# Nanobody variants against a Chlamydiota acylphosphatase

Target, acylphosphatase from Chlamydiota: MKEIIQLHAVFKGNVQGVFFRQHIKEYAEKLNVKGYVKNLKNGSVEMIAISDKQTLQTLLDQIIKKPGQGSISNIEKNYSKQNLKKFENFEILY

Starting nanobody, numbered sequentially rather than by an antibody scheme: EVQLVESGGGLVQPGGSLRLSCAASGFLFNLYDLSWVRQAPGKGLEWIGRISDEGSTNYNPSLKSLVTISRDNSKNTLYLQMNSLRAEDTATYYCARPRTLDSTNLPGLGTLAYWGQGTTVTVSS

All structures and binding outcomes below were predicted by computation, and none was measured.

## L101Q

Where L101Q was made, the binder's predicted affinity fell sharply. Leu101, in CDR3, had rested against the target's helical residues Gln57, Leu60 and Asp61, with a backbone hydrogen bond to Gln57. With glutamine, the binder could not be placed reliably, perhaps because a polar amide suited this patch less than a hydrocarbon side chain. The starting design remained the baseline.

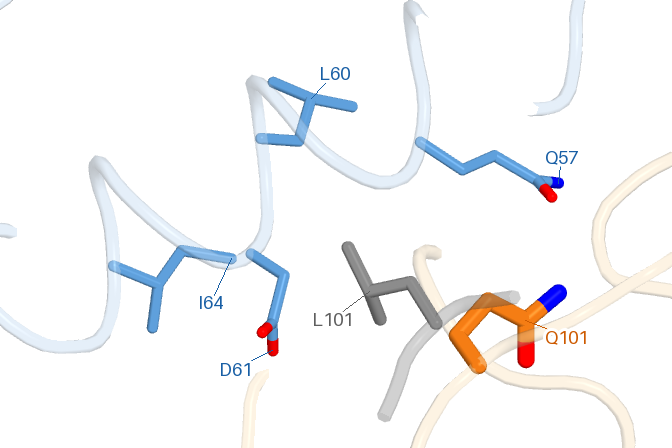
L101Q beside target Gln57, Leu60, Asp61 and Ile64, with the old side chain in gray, the new one in orange and target residues in blue. Dashes in these pictures mark polar contacts in a single prediction; some don't hold up in repeat predictions, and the text doesn't count them.

## N30Q

For the N30Q candidate, computed affinity declined. Asn30, in CDR1, had hydrogen-bonded to the backbone of target Ile75, whereas the glutamine version gave no dependable model of the complex. Glutamine carries the same amide one carbon farther out, which may have spoiled the geometry of that bond. Asn30 was kept.

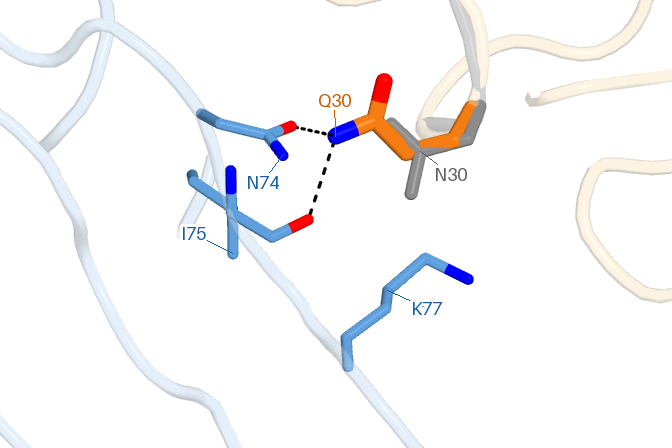
N30Q near target Asn74, Ile75 and Lys77.

## L101E

L101E greatly weakened predicted binding, and the binder's position on the target became uncertain. Glutamate would put a negative charge where leucine had lain against target Leu60 and Asp61, so lost hydrophobic contact and repulsion from the aspartate were both plausible causes. The baseline was unchanged.

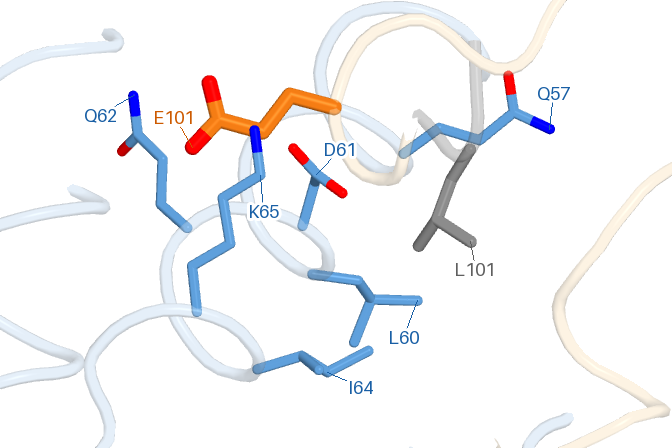
L101E laid onto the earlier design's pose, with target residues including Gln57, Leu60, Asp61 and Lys65.

## D102S, S103T and T104E

Once D102S, S103T and T104E were combined in CDR3, binding was expected to increase over the baseline. Binder Asp102 had contacted and hydrogen-bonded to target Gln54, while Ser102 bonded to target Thr58 instead. Thr103 lost the hydrogen bonds that Ser103 had made to target Gln57, and position 104 only grazed target Gln54 before and after. In CDR2, Glu54 gained contact with target Tyr79.

This mix of gains and losses did not clearly explain the improvement, and no single mutation could take the credit. All three entered the baseline.

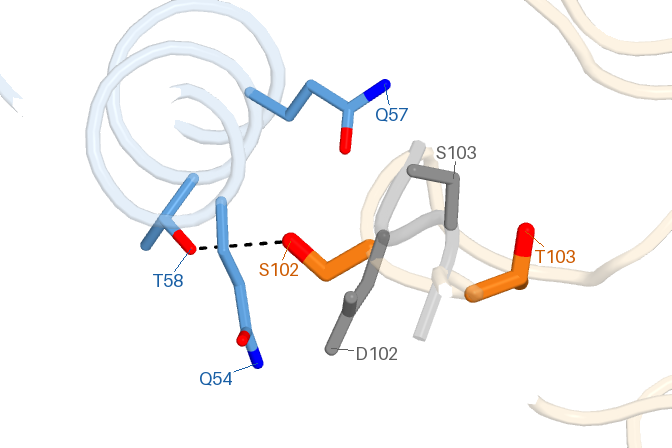
D102S and S103T beside target Gln54, Gln57 and Thr58.

## S102T

Relative to the new baseline, S102T seemed to leave modelled complex formation about the same. Serine's hydrogen bond to target Thr58 disappeared, and threonine merely brushed target Gln57. That bond therefore probably contributed little. Ser102 stayed.

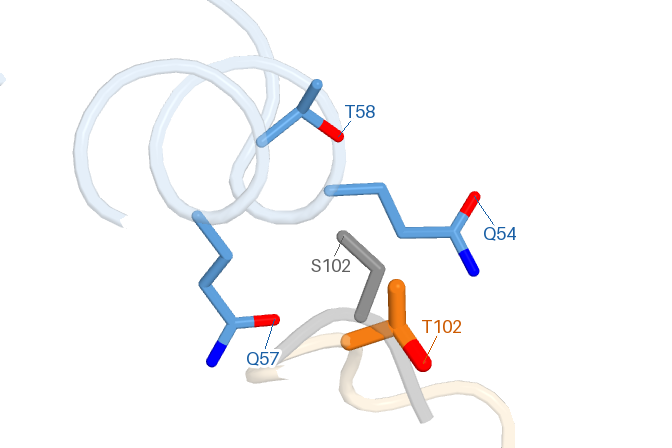
S102T with target Gln54, Gln57 and Thr58.

## L28F, L31F and D53G

Together, L28F, L31F and D53G were likely a major setback, and the prediction did not settle on a bound arrangement. In the baseline, both CDR1 leucines had lain against target Ile64 and Ile75, with Leu31 also reaching target Lys77. Asp53, in CDR2, had formed salt bridges with target Lys53 and Lys77. Glycine cannot make those bridges, and the larger rings might have crowded the interface, but this candidate could not separate the effects. The set was dropped.

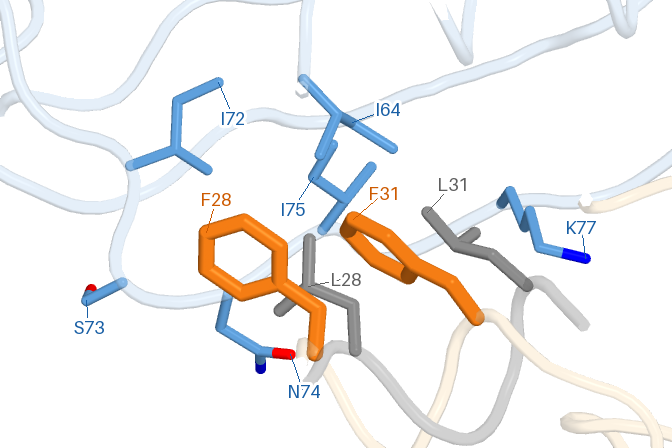
L28F and L31F near target Ile64, Ile72, Ser73, Asn74, Ile75 and Lys77.

## E54M

With E54M in CDR2, the binder's predicted affinity dropped. Glu54 had leaned on target Lys53 and Tyr79 and formed a salt bridge with the lysine. Methionine preserved contact with both but lost the bridge, suggesting that the charge mattered beyond simply filling the space. The baseline kept Glu54.

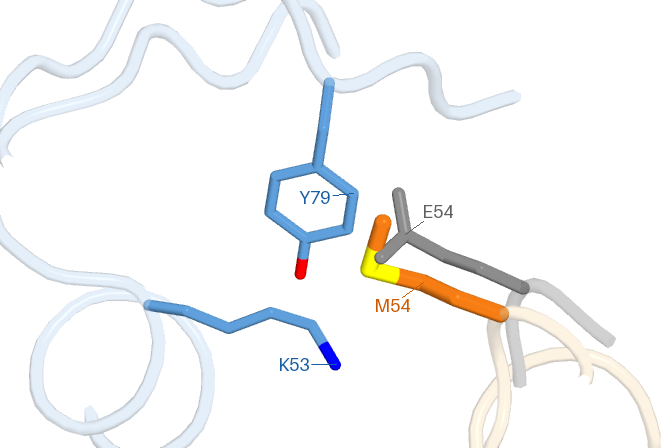
E54M beside target Lys53 and Tyr79.

## L28F

For the candidate with L28F alone, computed affinity improved. Leu28 had touched target Ile64 and Ile75, and phenylalanine kept both contacts while extending to target Ile72 and Asn74. The broader ring probably covered more of this largely hydrophobic patch where helix, loop and strand meet.

Phe28 was carried forward. Its success alone suggested that the earlier triple's setback came from L31F, D53G or an interaction among the mutations.

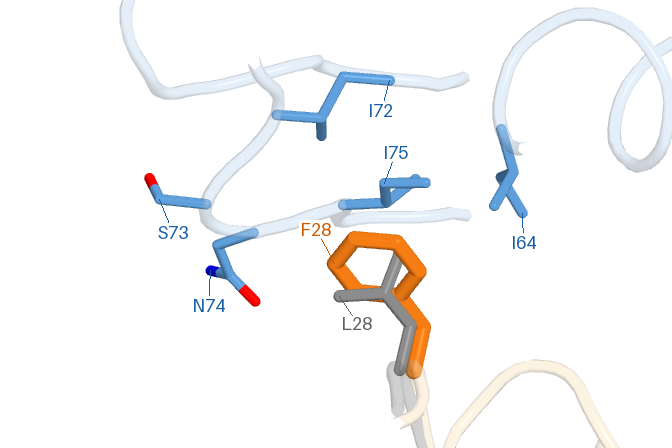
L28F among target Ile64, Ile72, Ser73, Asn74 and Ile75.

## T103S

T103S, which restored the starting residue, left predicted binding essentially as it was. In this baseline Thr103 only skimmed target Gln54, and serine made no lasting target contact. Binder Leu31 picked up contact with target Ile75, without evident benefit. Threonine's extra methyl group appeared to matter little here, and Thr103 remained.

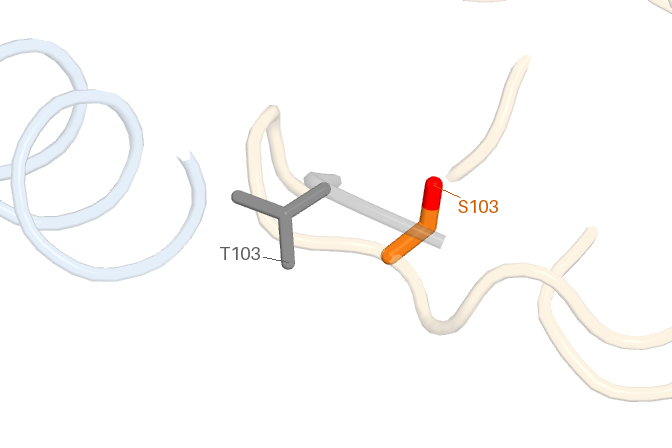
T103S with the old binder laid onto the new pose and no target residue near enough to draw.

## D53R

Once D53R was introduced, binding was expected to fall far below the baseline, and no trustworthy bound structure emerged. Binder Asp53 had paired with target Lys53 and Lys77. Arginine reversed the charge and added bulk, probably turning attraction to those lysines into repulsion. The mutation was discarded.

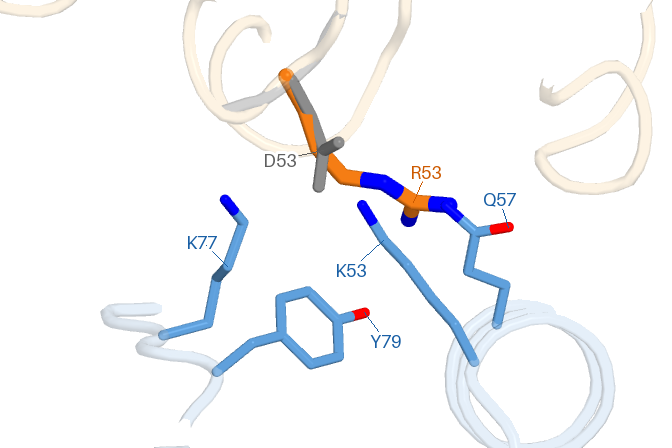
D53R laid onto the earlier design's pose, with target Lys53, Gln57, Lys77 and Tyr79.

## L101Y

Compared with the baseline, L101Y seemed to strongly disfavor modelled complex formation. Tyrosine retained leucine's contacts with target Gln57, Leu60 and Asp61, reached target Ile64, and hydrogen-bonded to the backbone of Leu60 and Asp61. These added contacts did not explain the loss. One possibility was that fitting a large ring and its hydroxyl against the helix cost more than it returned. Leu101 was retained.

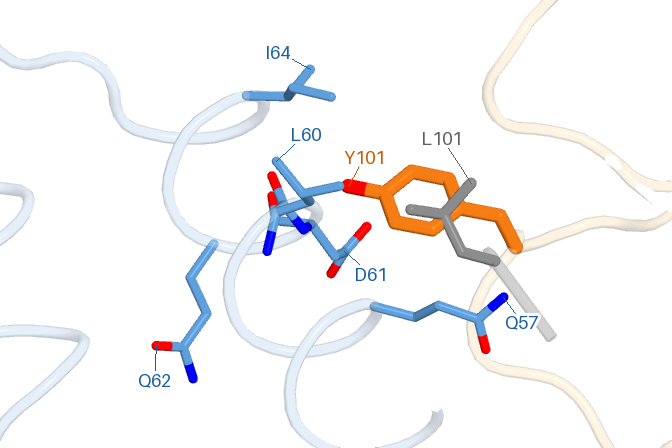
L101Y with target Gln57, Leu60, Asp61, Gln62 and Ile64.

## L101P

L101P was likely a large step backward. Proline still touched target Gln57 and Asp61 and made a backbone hydrogen bond to Gln57, but leucine's contact with target Leu60 was gone. Its short ring also constrains the backbone and may have distorted CDR3. Taken with the glutamine, glutamate and tyrosine candidates, this suggested that the site needed both leucine's nonpolar character and its shape. The baseline stood.

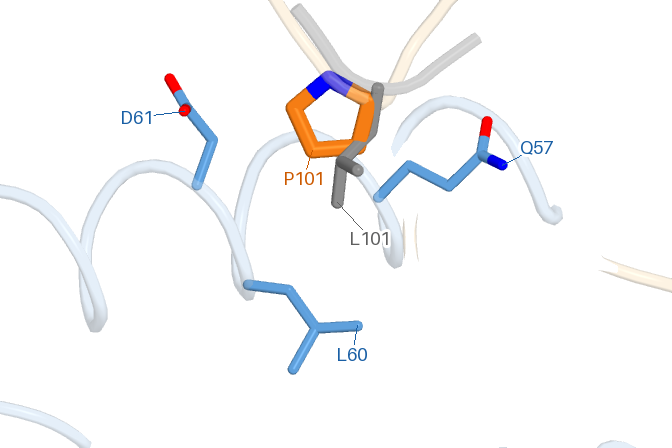
L101P beside target Gln57, Leu60 and Asp61.

## D53E

Where D53E was made, predicted affinity went down. Glutamate kept the salt bridge to target Lys53 but lost both the bridge and the close contact that aspartate had made with target Lys77. Negative charge alone was apparently insufficient, and the shorter side chain seemed better placed to engage both lysines. Asp53 stayed in the binder.

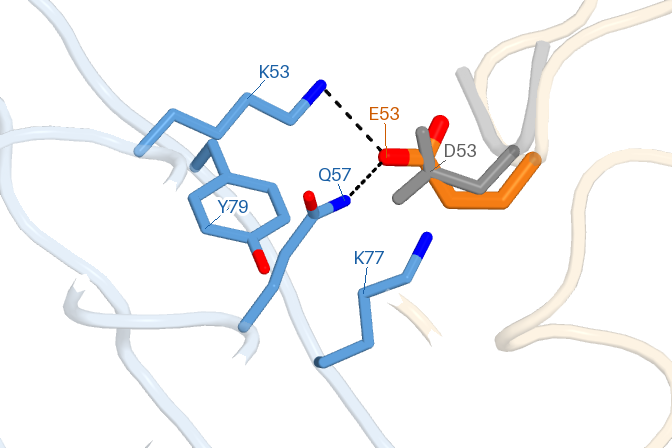
D53E near target Lys53, Gln57, Lys77 and Tyr79.

## L31F, T100Y and L101N

For the candidate combining L31F, T100Y and L101N, computed affinity declined steeply, and the complex could not be modelled with confidence. In the baseline, binder Leu31 had rested on target Lys77, binder Thr100 had grazed target Asp61 and Lys65, and binder Leu101 had occupied its patch on the helix. A polar asparagine at 101 resembled earlier unfavorable substitutions, but the other mutations could also have contributed. None was adopted.

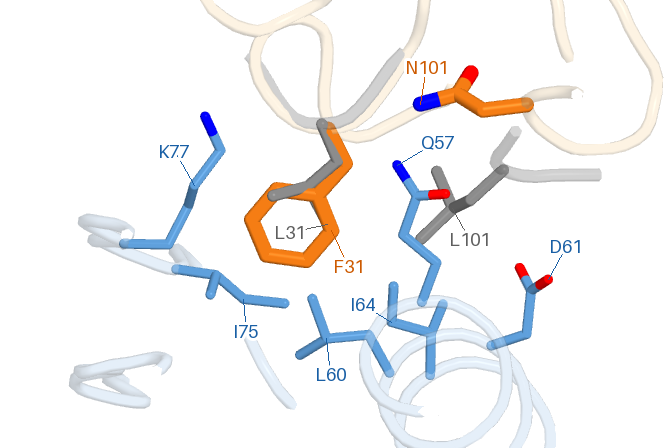
L101N and L31F laid onto the earlier design's pose, with target Gln57, Leu60, Asp61, Ile64, Ile75 and Lys77.

## R99L

R99L did little to predicted binding. Neither arginine nor leucine at this CDR3 position made a persistent contact with the target, which probably explained why removing the charge was tolerated. The baseline kept Arg99.

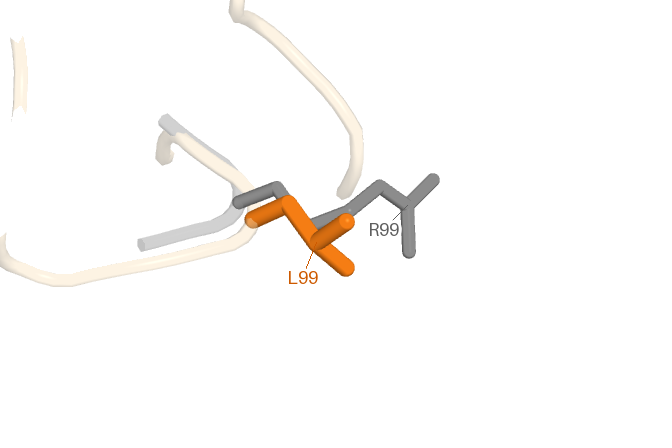
R99L, with no target residue close enough to be shown.

## S102I

With S102I in place, binding was expected to rise above the baseline. Ser102 had made only glancing contact with target Gln57 in this baseline, whereas isoleucine settled against target Gln57 and Thr58. Its neighbors also gained hydrogen bonds: the backbone of binder Leu101 to target Gln57, and binder Thr103 to target Gln54 through its backbone and to Gln57 through its side chain.

Isoleucine's larger nonpolar surface may have seated CDR3 against the helix in a way that serine and threonine had not. The mutation was kept.

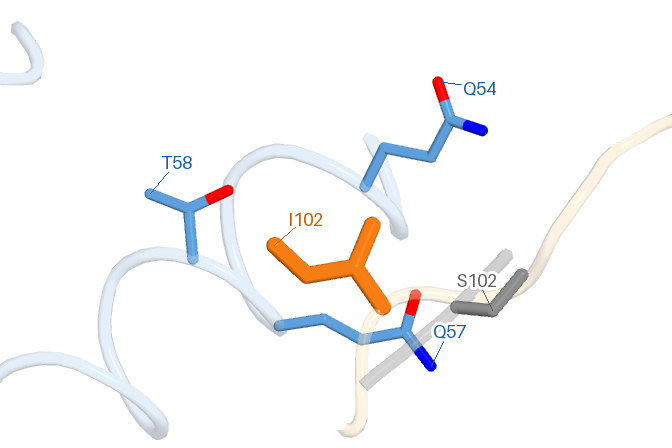
S102I beside target Gln54, Gln57 and Thr58.

## Final design

The best design overall carried L28F, D102I (by way of serine), S103T and T104E. It was predicted to bind far better than the starting nanobody, and its interface was modelled with confidence.

Final sequence: EVQLVESGGGLVQPGGSLRLSCAASGFFFNLYDLSWVRQAPGKGLEWIGRISDEGSTNYNPSLKSLVTISRDNSKNTLYLQMNSLRAEDTATYYCARPRTLITENLPGLGTLAYWGQGTTVTVSS

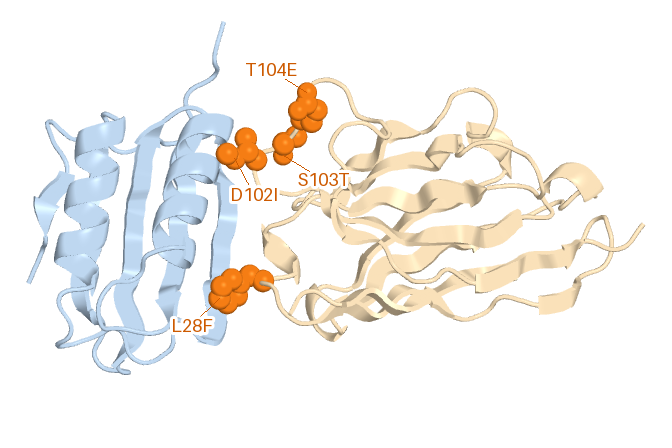
The whole final complex, with the target in pale blue, the binder in pale orange and side chains that differ from the start as orange spheres.

## What this target wants from a binder

In CDR1, the predictions favored phenylalanine at 28, spread over target Ile64 and the stretch from Ile72 to Ile75. Asparagine at 30 was preferred to the longer glutamine and hydrogen-bonded to the backbone of target Ile75. Binder Leu31 lay against target Lys77, though its replacement was never tested alone.

In CDR2, they favored acidic side chains facing the target's lysines: a short aspartate at 53 to bridge target Lys53 and Lys77, and glutamate at 54 to pair with target Lys53 while resting on Tyr79.

In CDR3, they favored aliphatic side chains against the target helix, with leucine at 101 on Gln57, Leu60 and Asp61, and isoleucine at 102 on Gln57 and Thr58. Binder Thr103 added hydrogen bonds to target Gln54 and Gln57, and binder Asn105 bonded to Gln54. Leucine at 99 and serine at 103 were tolerated where tested.

The predictions argued against polar, charged, bulky or backbone-constraining replacements at binder position 101, a longer or positive side chain at 53, and loss of the charge at 54. Fit appeared to matter as much as chemical class, since even one extra carbon at 30 or 53 lowered predicted affinity.